Q: How can a nanobody grip a site where greasy helical side chains lie among charged residues and polar loops? The target is HicA, the toxin of a Fibrobacter toxin-antitoxin system.

Target sequence: MFYFSKNREINDFCNELVNSHLWEYSRRGKHISIKRTIKETTLNLTVPTTPSDPDAALRFRNKYRRLIRQYLIDNNIISA

Starting nanobody, numbered sequentially: QVQLVETGGGLVQAGGSLRLSCATSGFDIKNFIMGWYRQAPGKERELVASITRHGRADYADSVKGRFTISRDNAKNTISLEMNSLKPDDTAVYYCNIILGPGMSLDNWGQGTQVTVSS

Structure prediction before any mutation:
Amino acid sequence: MFYFSKNREINDFCNELVNSHLWEYSRRGKHISIKRTIKETTLNLTVPTTPSDPDAALRFRNKYRRLIRQYLIDNNIISA
Amino acid sequence: QVQLVETGGGLVQAGGSLRLSCATSGFDIKNFIMGWYRQAPGKERELVASITRHGRADYADSVKGRFTISRDNAKNTISLEMNSLKPDDTAVYYCNIILGPGMSLDNWGQGTQVTVSS
Repeated sequence: MFYFSKNREINDFCNELVNSHLWEYSRRGKHISIKRTIKETTLNLTVPTTPSDPDAALRFRNKYRRLIRQYLIDNNIISA
Repeated sequence: QVQLVETGGGLVQAGGSLRLSCATSGFDIKNFIMGWYRQAPGKERELVASITRHGRADYADSVKGRFTISRDNAKNTISLEMNSLKPDDTAVYYCNIILGPGMSLDNWGQGTQVTVSS
């Protein structure tokens, strides 16, 4: 289990992704990210570590969904 | 483009068994976590089983010990073996990609109906 964020929902979401062995924890200085490599593509999403607003978890999950959706479109798995 | 085709459903008496199959195309399942979902009338679709790329399976408490998910990456298929079926298992069953916690593709197959009579 890794520390990603003060926000419990974001932290649990990221740990579920890493525990599935599809995503990796990554840290560069103060910046914590989740990363995933599929073939030649590396997906990267910076995790908000100390968000203060009530919608932070929803916004993070939406950023994640948009990142995945774009990958699926770019690889012709789904249509735009 | 993704296609998901579920088969193997039917009418079975309580205590019986069924084996569902999901034929996929448009992507390689080997790169993804796959899952089986079910939806009973008037209820929301729920995840019942998932399987990681390396074969680790997880199950909803309601089906643990009775259902077995498996994958065949070479055939691009996943399966659900259902034993000791109960009337509460009656639902339309669907497969999909698991993209994250509570996240799947918006694309769904027609599903396969499982009906368990008492």

A: It has to cover the nonpolar surface while accommodating the polar groups. Initially, CDR3 lies against the target's helices, while CDR1, CDR2 and the N-terminus meet neighbouring surfaces. All structures here, and all verdicts on whether binding rises, falls or holds, come from computation rather than measurement.

Q: What does the binder replacement p.Ser104Asn do in CDR3?

A: It ranks worse. Ser104 grazes target Arg65, whereas asparagine finds no steady partner. Binder Gln1 and Val2 also lose their backbone hydrogen bonds to target Asn76 and Ile77, suggesting a wider shift.

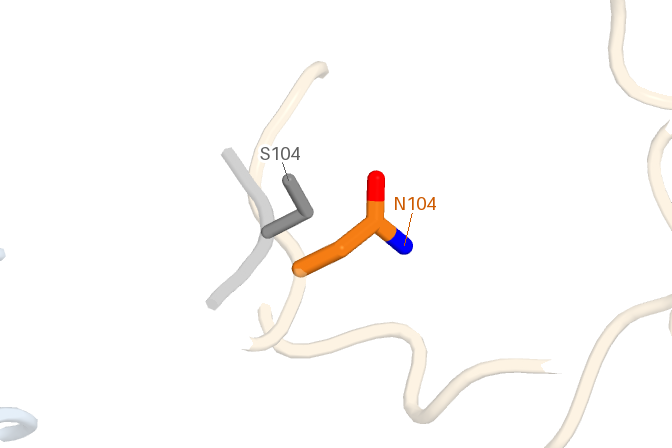
p.Ser104Asn has no target residue near enough to draw; close-ups show old side chains gray, new ones orange and target residues blue. Dashes in these pictures mark polar contacts in a single prediction; the discussion ignores those that don't recur across predictions.

Q: And p.Asn31Asp in CDR1 with p.His54Tyr in CDR2?

A: The pair is predicted to be beneficial and is carried forward. Asp31 keeps asparagine's backbone hydrogen bond to target Arg36 and packing on Ile38, adding a salt bridge to Lys39. Tyr54, like histidine, rests on target His21. The charge pairing is a plausible cause, though neither replacement is isolated.

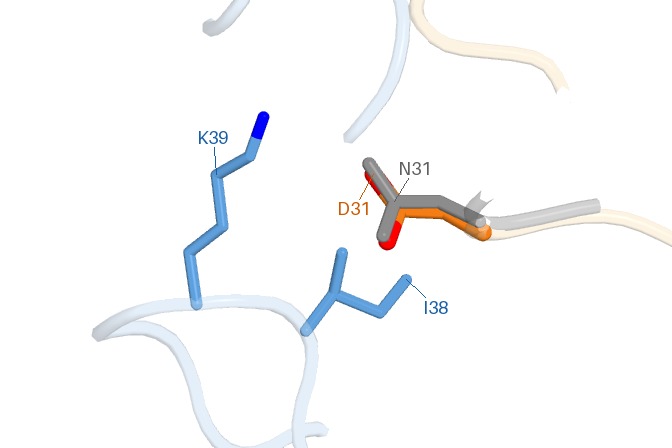
p.Asn31Asp beside target Ile38 and Lys39.

Q: What about p.Gly26Arg and p.Phe27Tyr in CDR1?

A: This variant ranks far worse than the best design so far. Position 26 still skims target Asn76 and Ile77, and ring 27 still meets Ile77. CDR3 gains contacts, but the N-terminal backbone bonds disappear, perhaps because added bulk displaces that end.

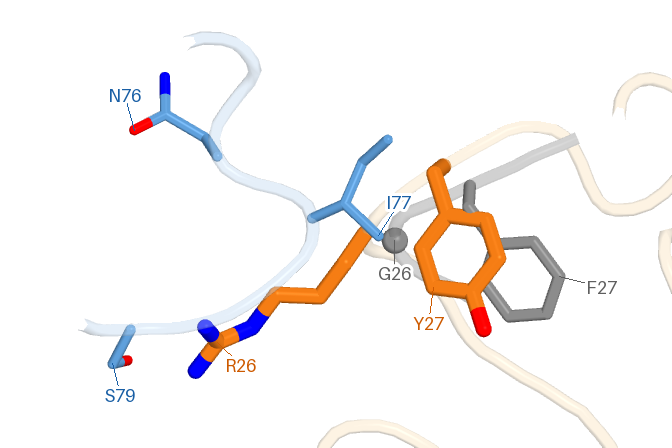
p.Gly26Arg and p.Phe27Tyr with target Asn76, Ile77 and Ser79.

Q: How do p.Leu99Arg and p.Leu105Met fare in CDR3?

A: The design is much less likely to bind, by the model, with no reliable placement on the target. Leu99 normally nestles against target Ile68 and Leu72, while Leu105 brushes Leu72 and Ile78. Burying arginine's charge there could be costly, but methionine may contribute.

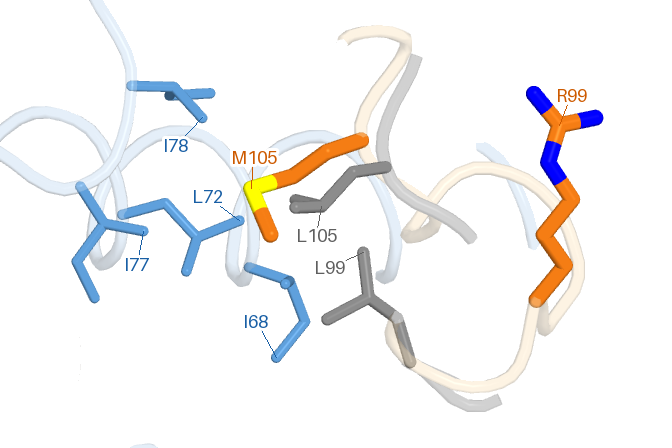
p.Leu99Arg and p.Leu105Met, overlaid on the earlier pose, with target Ile68, Leu72, Ile77 and Ile78.

Q: Suppose we take p.Gly26Leu with p.Leu99Phe?

A: That is predicted to be strongly deleterious. Phe99 retains the backbone hydrogen bond to target Tyr64 and packs against Tyr64 and Ile68, but loses Leu72. Leu26 makes only glycine's glancing contacts, and the N-terminal bonds vanish, as with Arg26. Either replacement could be responsible.

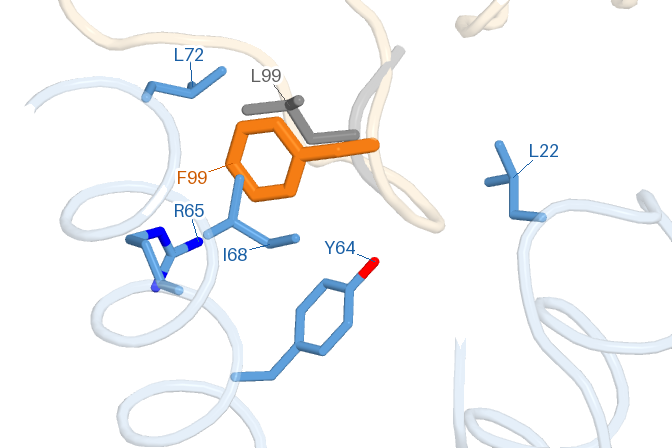
p.Leu99Phe among target Leu22, Tyr64, Arg65, Ile68 and Leu72.

Q: What happens with p.Asp28Pro in CDR1?

A: It ranks worse. Asp28's salt bridge to target Lys39 goes, and proline makes no lasting contact. The lost attraction probably matters, although proline also constrains the backbone.

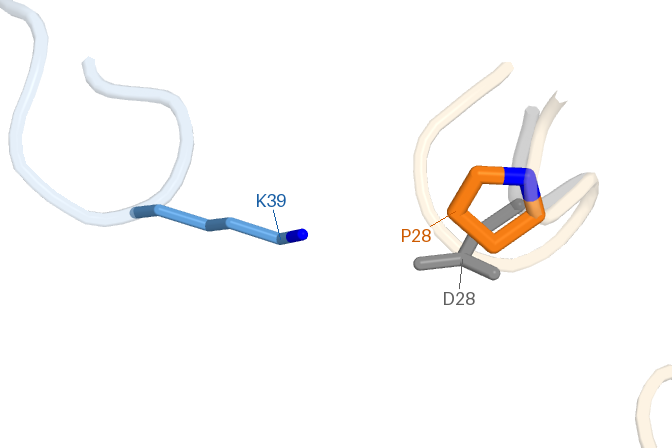
p.Asp28Pro near target Lys39.

Q: And p.Lys30Glu in CDR1 with p.Arg56Ile in CDR2?

A: Together they rank better, becoming the best design so far. Lys30 sits near target Lys39, positive against positive; glutamate forms a salt bridge instead. Ile56 lightly touches target His21, where arginine had no steady partner. Relieving repulsion may help, but the credit cannot be divided.

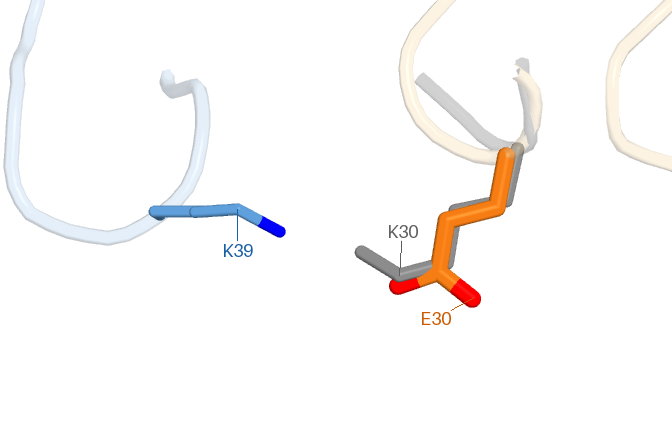
p.Lys30Glu beside target Lys39.

Q: What comes of p.Ile33Val in CDR1 and p.Gly100Ala in CDR3?

A: The design is more likely to bind, by the model, and both stay. Val33 keeps target Ser20 but releases Leu22. Where glycine skims target Leu17 and Tyr64, alanine packs against Phe13 and Tyr64. Its methyl may fill a small gap, although binder Pro101 and Met103 shed some packing.

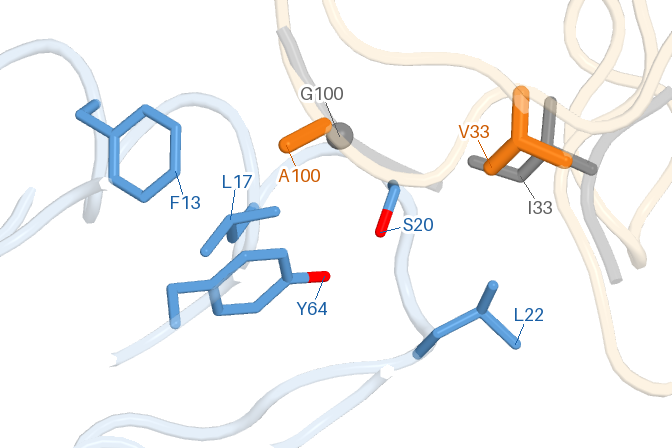
p.Gly100Ala and p.Ile33Val with target Phe13, Leu17, Ser20, Leu22 and Tyr64.

Q: How about p.Asp31Thr with p.Asn107Gln in CDR3?

A: This round ranks worse. Thr31 preserves the backbone bond to target Arg36 but loses Ile38 and the Lys39 salt bridge. Gln107 packs more fully than asparagine on target Ile78, apparently without compensating.

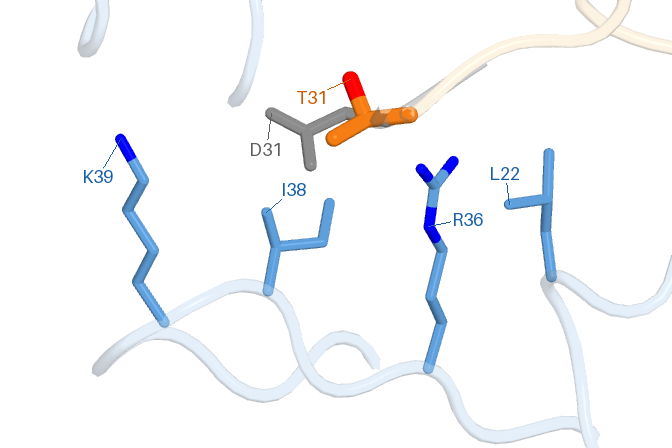
p.Asp31Thr with target Leu22, Arg36, Ile38 and Lys39.

Q: Next, p.Arg53Thr in CDR2 with p.Leu105Pro?

A: They are predicted to be strongly deleterious. Position 53 still rests on target Leu22, and position 105 still brushes Leu72 and Ile78, so the contacts offer no explanation. Proline might distort CDR3.

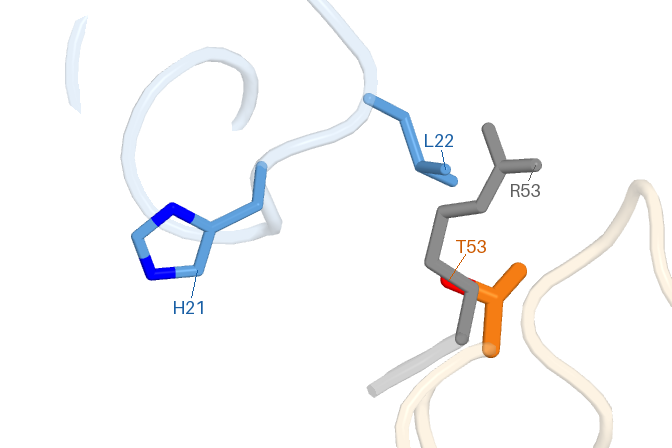
p.Arg53Thr beside target His21 and Leu22.

Q: What do p.Phe32Val in CDR1 and p.Gly102Thr in CDR3 do?

A: They rank far worse, leaving the model unsure how the proteins meet. Phe32 otherwise covers target Leu72, and Gly102 grazes Arg61. Valine may be too short, or threonine may crowd the loop.

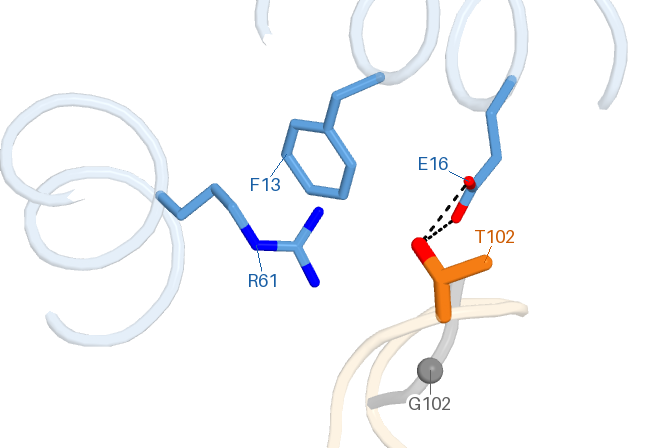
p.Gly102Thr with target Phe13, Glu16 and Arg61.

Q: And p.Arg53His with p.Tyr54Glu?

A: The pair is predicted to be about neutral and is not kept. His53 retains target Leu22 and adds His21; Glu54 keeps tyrosine's packing on His21 and adds a hydrogen bond. This patch seems to tolerate different chemistries, and extra contacts need not help.

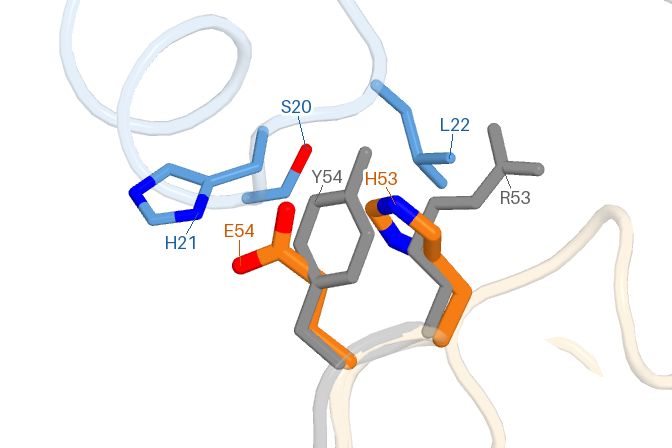
p.Arg53His and p.Tyr54Glu with target Ser20, His21 and Leu22.

Q: What about p.Glu30Phe?

A: It ranks better and is carried forward. By now Glu30 has no steady target contact, so no stable salt bridge is sacrificed. Phenylalanine only grazes target Leu22, and binder Arg53 approaches the like-charged target Arg36. These contacts do not explain the gain.

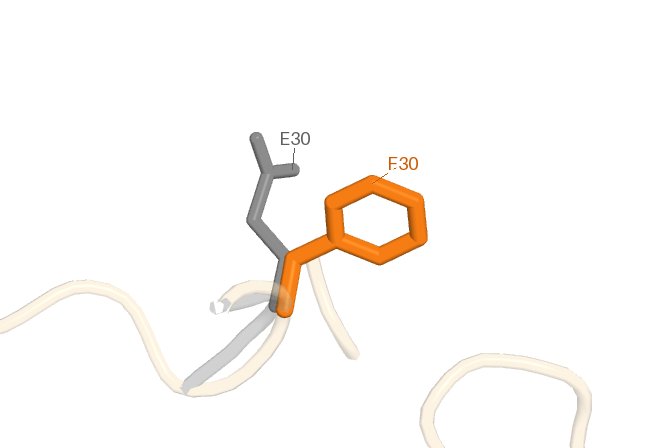
p.Glu30Phe, with no target residue near enough to draw.

Q: How does p.Asp31Arg fare with p.Tyr54Phe?

A: The design is much less likely to bind, by the model. Arg31 keeps the backbone bond but loses target Ile38 and puts positive charge against Lys39. Binder Asp28 loses its salt bridge too. Phe54 still meets target His21, making the charge reversal the likelier cause.

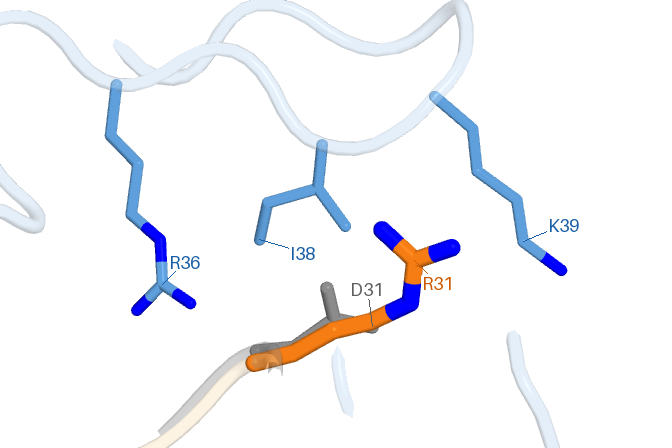
p.Asp31Arg with target Arg36, Ile38 and Lys39.

Q: And p.Met103Thr in CDR3?

A: It is predicted to be deleterious. Methionine lies across target Tyr64 and Arg65. The shorter threonine keeps Arg65 and hydrogen-bonds to it but loses Tyr64, suggesting that nonpolar reach matters more here.

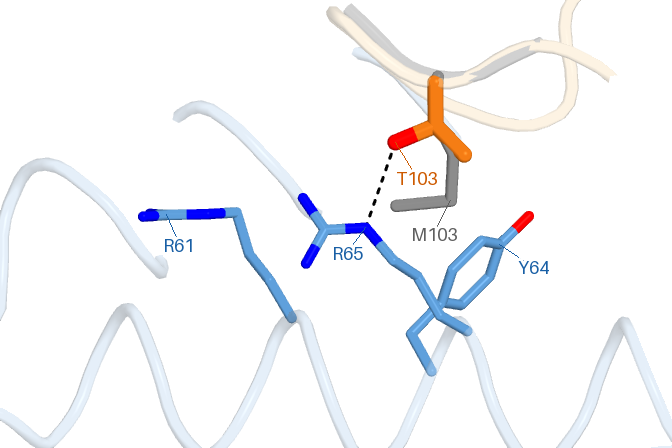
p.Met103Thr with target Arg61, Tyr64 and Arg65.

Q: What of p.Arg53Tyr with p.Leu99Tyr?

A: They rank far worse. Tyr53 keeps target Leu22 and removes the like-charge encounter with Arg36. Tyr99, like Phe99, packs on target Tyr64 and Ile68 but loses Leu72. Rings may fit less well than branched leucine, though position 99 never changes alone.

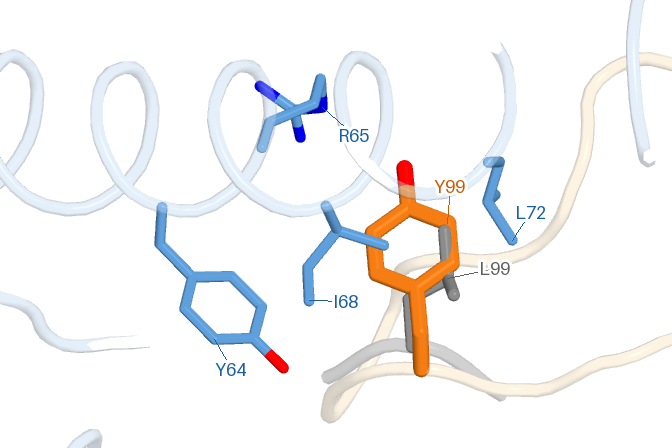
p.Leu99Tyr with target Tyr64, Arg65, Ile68 and Leu72.

Q: Which design is best overall?

A: The one carrying p.Lys30Phe, p.Asn31Asp, p.Ile33Val, p.His54Tyr, p.Arg56Ile and p.Gly100Ala. It ranks far better than the start, with a confidently predicted interface.

Final sequence: QVQLVETGGGLVQAGGSLRLSCATSGFDIFDFVMGWYRQAPGKERELVASITRYGIADYADSVKGRFTISRDNAKNTISLEMNSLKPDDTAVYYCNIILAPGMSLDNWGQGTQVTVSS

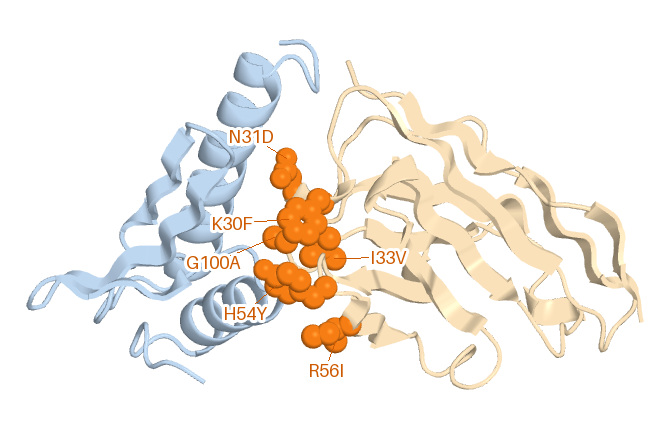
The final complex, with the target pale blue, the binder pale orange and side chains differing from the start as orange spheres.

Q: What does this target want from a binder?

A: The predictions favor a closely fitted nonpolar CDR3: Leu99 against target Ile68 and Leu72, small Ala100 and Pro101 against Phe13, and long Met103 across Tyr64 and Arg65. In CDR1, they favor acidic Asp28 and Asp31 facing target Lys39, aromatic Phe27 and Phe32 around Ile77 and Leu72, and compact Val33 on Ser20. Phe30 is preferred to glutamate for unclear reasons. CDR2 covers target His21 and Leu22 with apparently more latitude, and the N-terminal backbone bonds to Asn76 and Ile77 seem worth preserving.

They disfavor positive charge near target Lys39, a short polar side chain at binder 103 and asparagine at 104. More tentatively, since the evidence comes from paired replacements, they argue against charge or rings at 99, bulk at glycines 26 and 102, a smaller residue at 32 and proline at 105.